Designing a nanobody against an SH3 domain-containing protein from Flavonifractor

Target, the Flavonifractor SH3 domain-containing protein: MEGNPGRAPRLVGVVVNCLDLTIRKSPGNEAEVTGHLSVLTEVLVDMDKSTEDFYRVLARNGIAGFCPKKYVAIRR

Starting nanobody, numbered sequentially along the chain: DVQLVESGGGLVQPGGSLRLSCAASESFFSSYHMAWYRQGPGEQRELVAVIFNNGNTHYADSVKGRFTISRDNAKNMVYLLMSNLRPEDTAVYYCNRSSSAPWGQGTQVTVSS

The two are predicted to dock like this:
Amino acid sequence: MEGNPGRAPRLVGVVVNCLDLTIRKSPGNEAEVTGHLSVLTEVLVDMDKSTEDFYRVLARNGIAGFCPKKYVAIRR
Amino acid sequence: DVQLVESGGGLVQPGGSLRLSCAASESFFSSYHMAWYRQGPGEQRELVAVIFNNGNTHYADSVKGRFTISRDNAKNMVYLLMSNLRPEDTAVYYCNRSSSAPWGQGTQVTVSS
């Protein structure tokens, strides 16, 4: 086995490229909606639970779930 | 009350440049992410560029490489330097810390040959 699995802390992301972002229970554009976040909302991004095309995110208001990566910019 | 005043728009030829300014009457301005939006005739408002509270940036694909967002936290100002302008950049440009009211009056950018 090469390399270590990521143990990076959760990253901060910001909602971009849309005015309103739909958050879903599982990865996929047809999964059950868990909530909505407006553009420029900060989220925590859990890279270990994210998929190739979807970030797993958690907002301060408790909304959690998945959204396409293109709608979240990682703030470094 | 937050007040947002956009300026610096105008009529330019394709390939030209403009620098937009945004004055924000915002307490704790340096703590907010700020963004430029634009709205073309008959279109919905769209995000153009974001400058995060730490100074990092994000751009819409349509403007990446041509536009540069910046901020001056001491003056509560956000700027958008637009280079290599194209007719499709024609729009009213707005700045905001959110996607909702209040909005400023915006500043018109018209790119026409």

All structures and binding effects described here are computed predictions, and none has been measured.

1. F52M, in the binder's CDR2, makes the modelled interaction weaker. The mutation trades an aromatic ring for a flexible hydrophobic chain. Neither the starting design nor the variant has a reliable pose, so contacts cannot explain the difference.

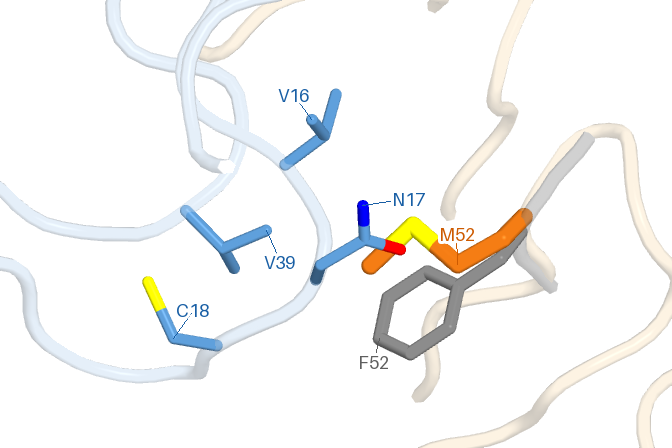
F52M near target V16, N17, C18 and V39, with the old side chain gray, the new one orange and target residues blue. The close-ups each come from a single predicted structure, whose polar contacts are dashed; the text goes by what most predictions agree on, which may be fewer bonds.

2. With N53S+S98V, predicted affinity falls. The step shortens a polar side chain in CDR2 and adds a hydrophobic one in CDR3. The binder's placement stays uncertain, and the two effects cannot be separated.

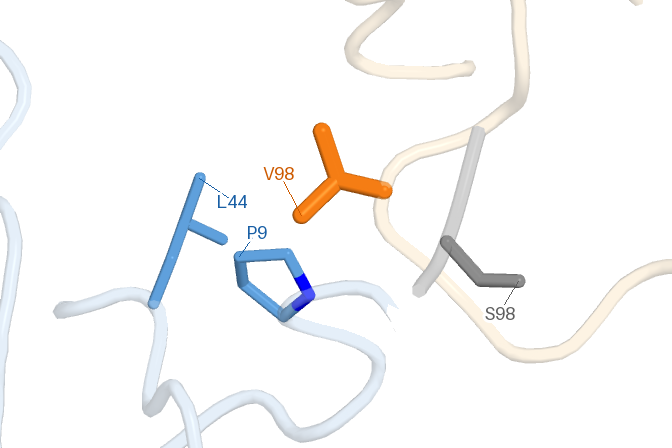
S98V with target P9 and L44.

3. V50M+F52E is inferior by the score. It lengthens one CDR2 side chain and replaces a nearby ring with a negative charge. Again there is no trustworthy complex to interpret, and the starting design remains the parent sequence.

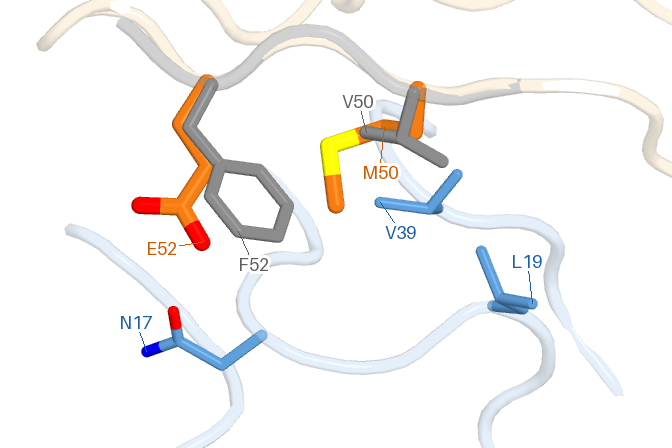
V50M+F52E with target N17, L19 and V39.

4. S99N makes the modelled interaction stronger, and a credible pose appears. In CDR3, N99 rests against target loop residues L19 and V39. Asparagine is larger than serine and may fill this spot better, though the old pose is too uncertain for a direct comparison. This variant becomes the parent sequence.

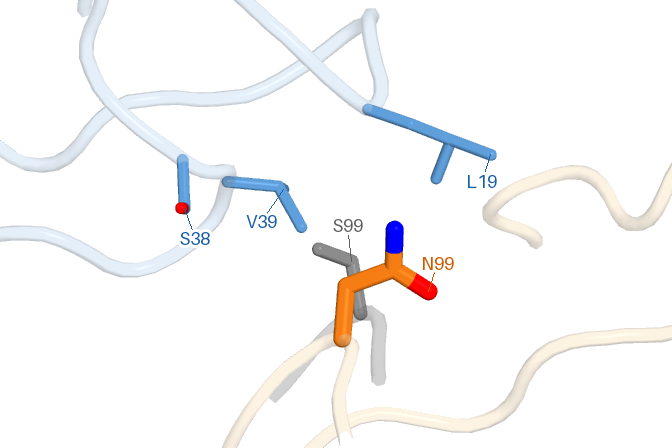
S99N with target L19, S38 and V39.

5. R97Y+N99G lowers predicted affinity sharply, and the pose becomes unreliable. In the parent's CDR3, R97 only grazes target L40, while N99 lies against L19 and V39. Glycine removes that side chain and loosens the backbone, a plausible cost, but the new tyrosine may also contribute.

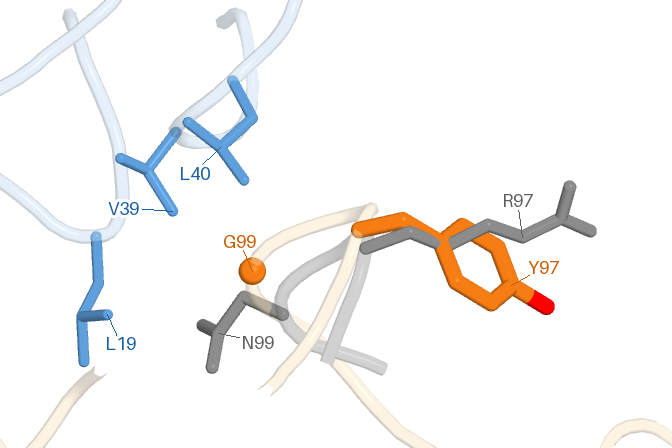
R97Y+N99G with target L19, V39 and L40.

6. After F52Q+N54R, the modelled interaction is much weaker, with no dependable pose. Binder F52 had covered target V14, A73 and R75, while N54 met R75 and hydrogen-bonded to the backbone of R76. Glutamine brings a polar group to a largely hydrophobic patch, and arginine brings positive charge toward two target arginines. Either could be responsible.

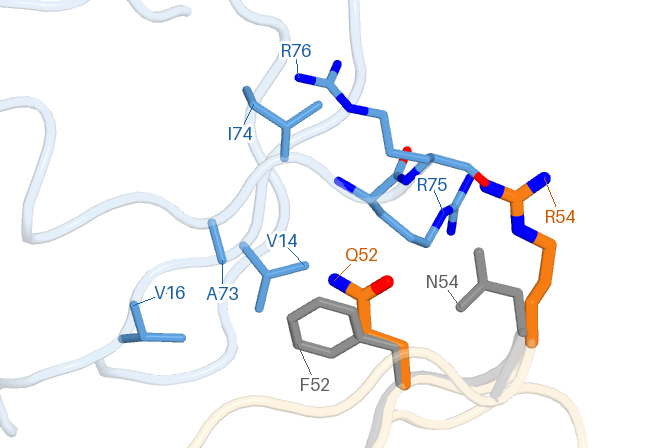
F52Q+N54R with target V14, V16, A73, I74, R75 and R76.

7. H58Q+N99M is far inferior by the score and leaves the binder's position unresolved. In the parent, CDR2 residue H58 sits against target V16 and N17 and hydrogen-bonds to N17. The step removes this ring and also puts a longer chain where N99 meets L19 and V39, so the loss cannot be assigned to one site.

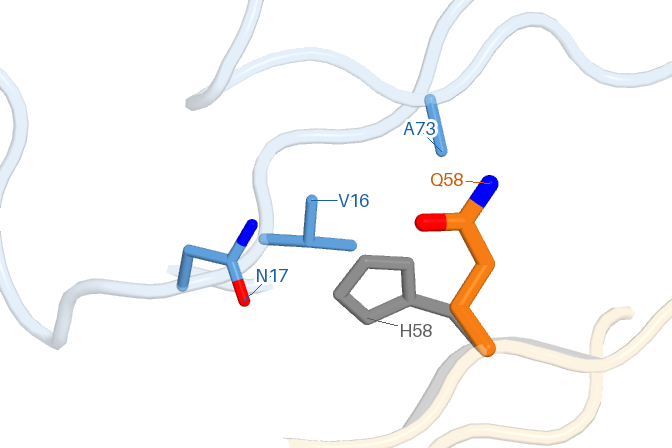
H58Q with target V16, N17 and A73.

8. Predicted affinity falls steeply with H33K, and the pose is no longer reliable. In CDR1, H33 had contacted target V14 and E42, forming a hydrogen bond to the glutamate. Lysine might seem a natural partner for E42, but the result suggests that charge cannot substitute for the shape and hydrogen-bond geometry of the ring.

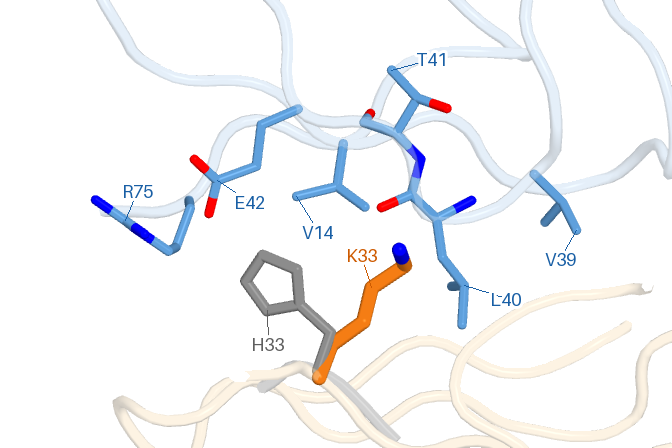
H33K with target V14, V39, L40, T41, E42 and R75.

9. A35F+Y59R makes the modelled interaction much weaker and unsettles the pose. Binder A35, at the end of CDR1, fits against target L40, whereas Y59 in CDR2 only brushes N17. Phenylalanine may be too large for the space that alanine occupies, although this pair does not isolate that effect.

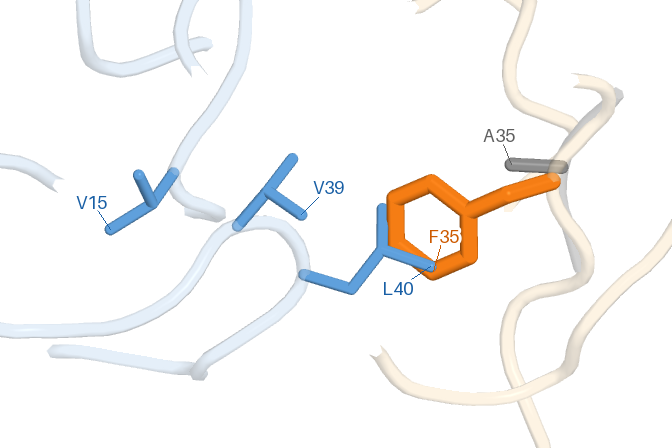
A35F with target V15, V39 and L40.

10. With F52L+N99P, predicted affinity rises greatly. Binder L52 keeps target V14 but gives up the ring's contacts with A73 and R75. P99 meets S38 and V39, where N99 met L19 and V39. Elsewhere, binder H33 gains L40 as A35 loses it, framework residue L47 shifts from V16 to N17 and C18, and H58 loses its hydrogen bond to N17. Proline may stiffen CDR3 and leucine may permit a better seating, but neither is tested alone. Both are carried into the new parent sequence.

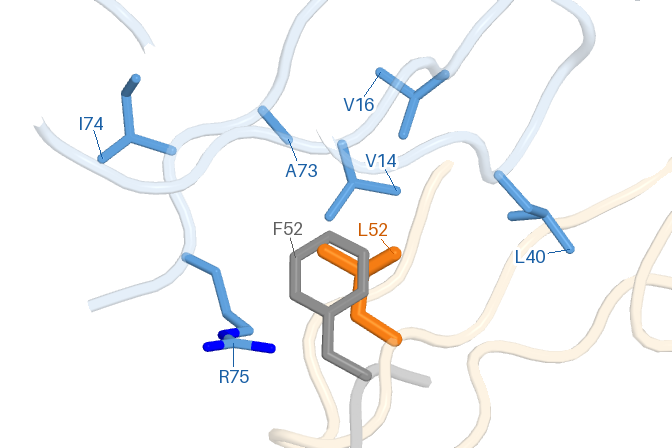
F52L with target V14, V16, L40, A73, I74 and R75.

11. H33R+R97S is far inferior by the score, and no convincing pose remains. Binder H33 had reached target V14, L40 and E42, with a hydrogen bond to E42, while R97 had only slight contact with L40. As in step 8, a long cationic chain seems a poor substitute for the histidine, though R97S could share the cost.

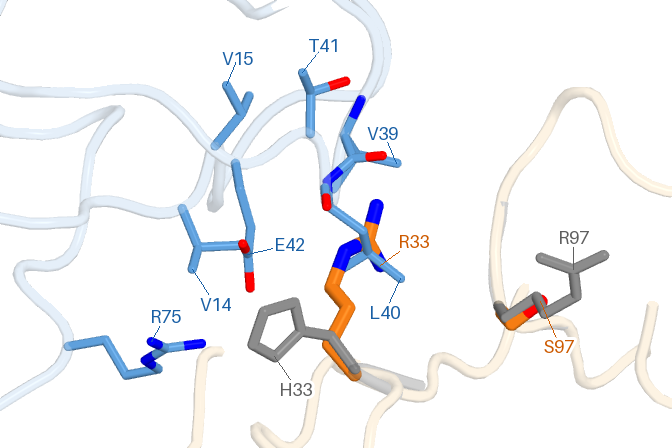
H33R+R97S with target V14, V15, V39, L40, T41, E42 and R75.

12. H58G weakens the modelled interaction severely and leaves the pose in doubt. In the current parent, H58 lies across target V16 and A73. Glycine has no side chain to cover them, so this single mutation suggests that the position matters even without the earlier hydrogen bond to N17.

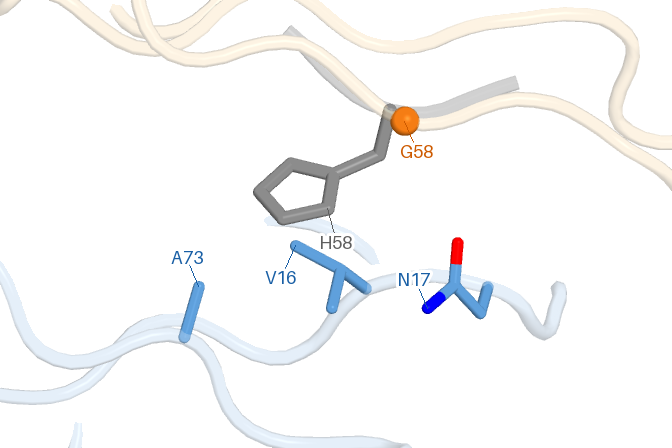
H58G with target V16, N17 and A73.

13. Predicted affinity rises with L52I+Y59P. Binder I52 contacts target V14 as leucine did, and P59 skims N17 as tyrosine did, while A35 regains its contact with L40. Both new residues restrict the backbone and might settle CDR2 into a closer fit, but the contacts say little about which helps. The pair joins the parent sequence.

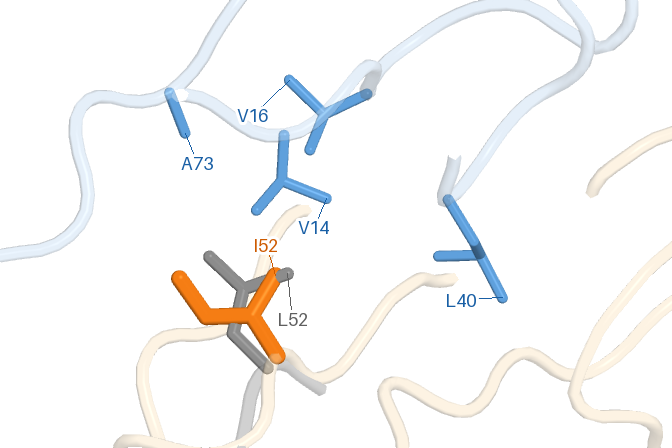
L52I with target V14, V16, L40 and A73.

14. H58V+P59Y gives a much weaker modelled interaction and an uncertain pose. Valine replaces the ring that spanned target V16 and A73, and tyrosine returns to the edge of the interface by N17. Since Y59 is compatible with a clear pose in earlier parents, valine is the likelier cause, though this is an inference.

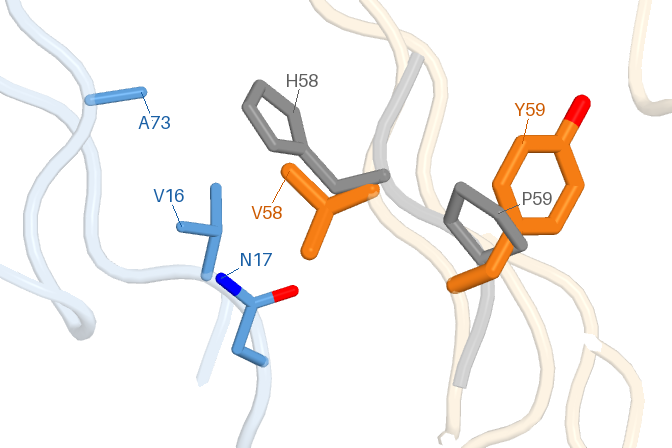
H58V+P59Y with target V16, N17 and A73.

15. H58T is inferior by the score. Binder T58 still touches target V16 but no longer reaches A73, and V50 picks up a contact with V16. The pose survives, yet the shorter side chain apparently cannot replace the coverage that histidine gives.

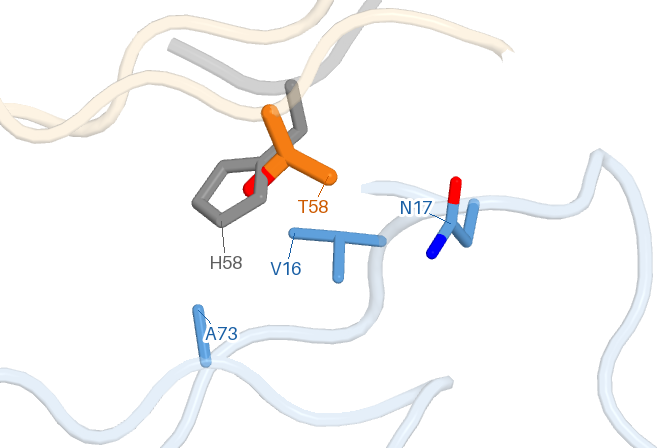
H58T with target V16, N17 and A73.

16. With I52L+S100D, predicted affinity falls a long way and the pose becomes doubtful. Binder I52 had rested on target V14, while S100 in CDR3 had no consistent partner. Leucine also fits against V14 in step 10, which casts suspicion on the added negative charge. However, leucine has not been tested alone alongside P59, and the contacts leave the cause open.

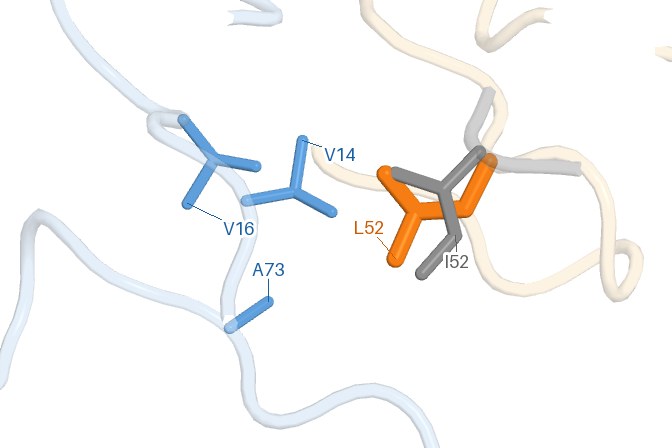
I52L with target V14, V16 and A73.

17. S31I leaves the modelled interaction essentially unchanged. Neither serine nor isoleucine at this CDR1 position makes a lasting contact with the target, so the added hydrophobic surface probably has nothing to bury against. The parent sequence keeps S31.

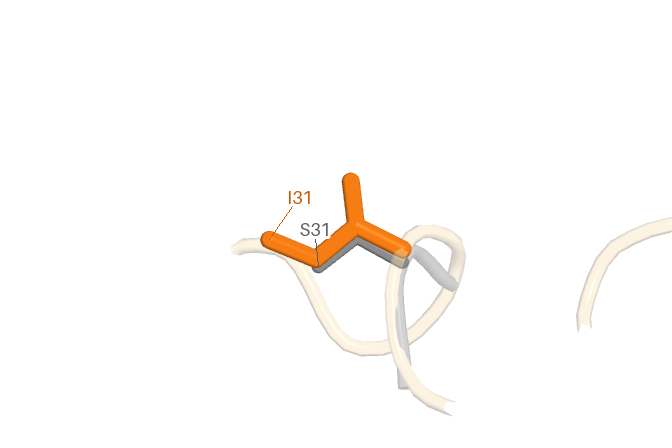
S31I, with no target residue close enough to be drawn.

18. N54W lowers predicted affinity. Binder N54 contacts target R75, and tryptophan retains that contact while extending to V14. Meanwhile, A35 loses its contact with L40. The bulky ring may shift the binder enough to loosen the fit elsewhere, so a new contact need not be a net gain.

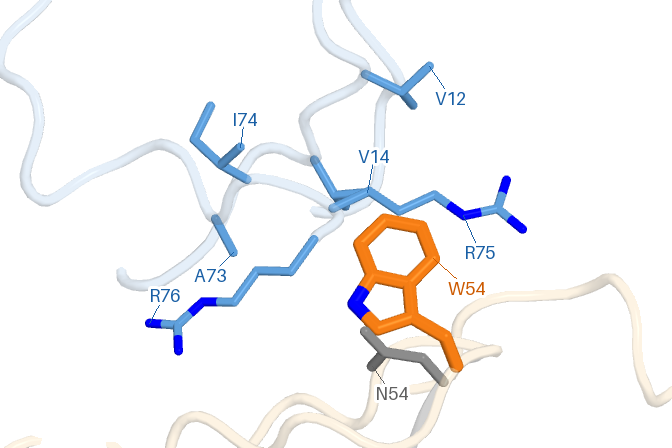
N54W with target V12, V14, A73, I74, R75 and R76.

19. H58W makes the modelled interaction weaker. Binder W58 meets target V16 and A73 just as histidine does, so the contacts do not explain the decline. Taken with the smaller replacements, it suggests that this site prefers a ring of modest size.

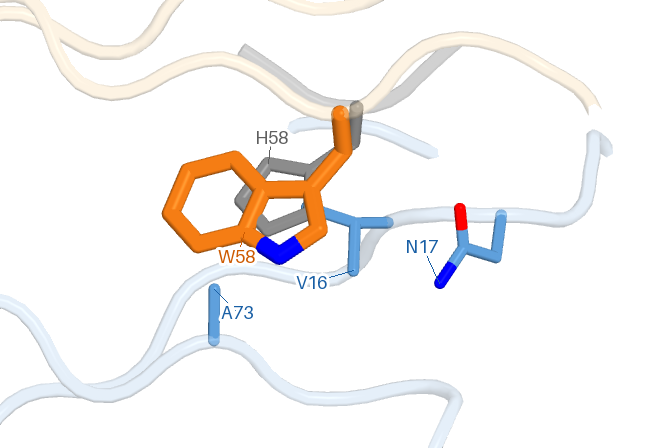
H58W with target V16, N17 and A73.

The best design is the one from step 13. It carries F52I+Y59P+S99P relative to the start, is far superior by the score, and has a confidently predicted interface.

Final nanobody: DVQLVESGGGLVQPGGSLRLSCAASESFFSSYHMAWYRQGPGEQRELVAVIINNGNTHPADSVKGRFTISRDNAKNMVYLLMSNLRPEDTAVYYCNRSPSAPWGQGTQVTVSS

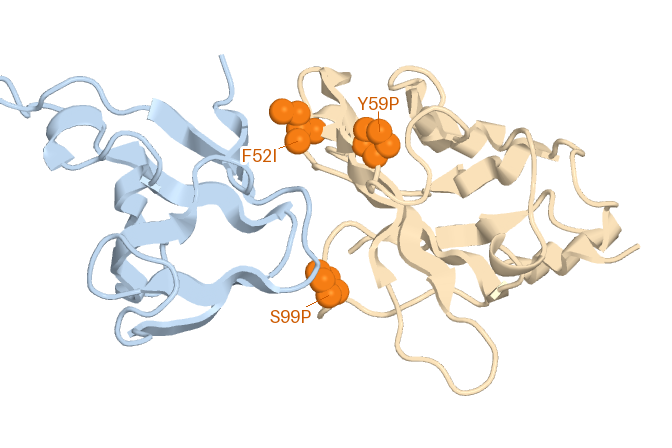
The whole final complex, with the target pale blue, the binder pale orange and the side chains that differ from the start as orange spheres.

The predictions favor a binder that covers a largely hydrophobic target surface with closely fitting side chains. On the target's strands, V14 is met by binder H33 and I52, and L40 by H33, A35 and V50. On the target's loops, framework residue Y37 covers L19 and V39, and L47 covers N17, C18 and V39. These two framework residues are never varied, so their preferences are unknown.

The clearest preferences are for histidine at binder position 33, where it also hydrogen-bonds to target E42, and at position 58, where it spans V16 and A73. The best designs have a branched aliphatic residue at 52 and proline at 99, against target S38 and V39, and the very best adds proline at 59. These choices arrive in pairs, so their individual contributions remain uncertain. Small residues appear to suit position 35, beside L40, and position 54, where asparagine meets R75.

The predictions argue against a long cationic chain at binder position 33, a much smaller or larger side chain at 58, and tryptophan at 54. With less certainty, because the evidence comes from paired mutations, they also disfavor bulk at 35, polar or charged residues at 52, positive charge at 54, glycine or methionine at 99, and aspartate at 100. Added hydrophobicity away from the interface, as at position 31, brings no predicted benefit.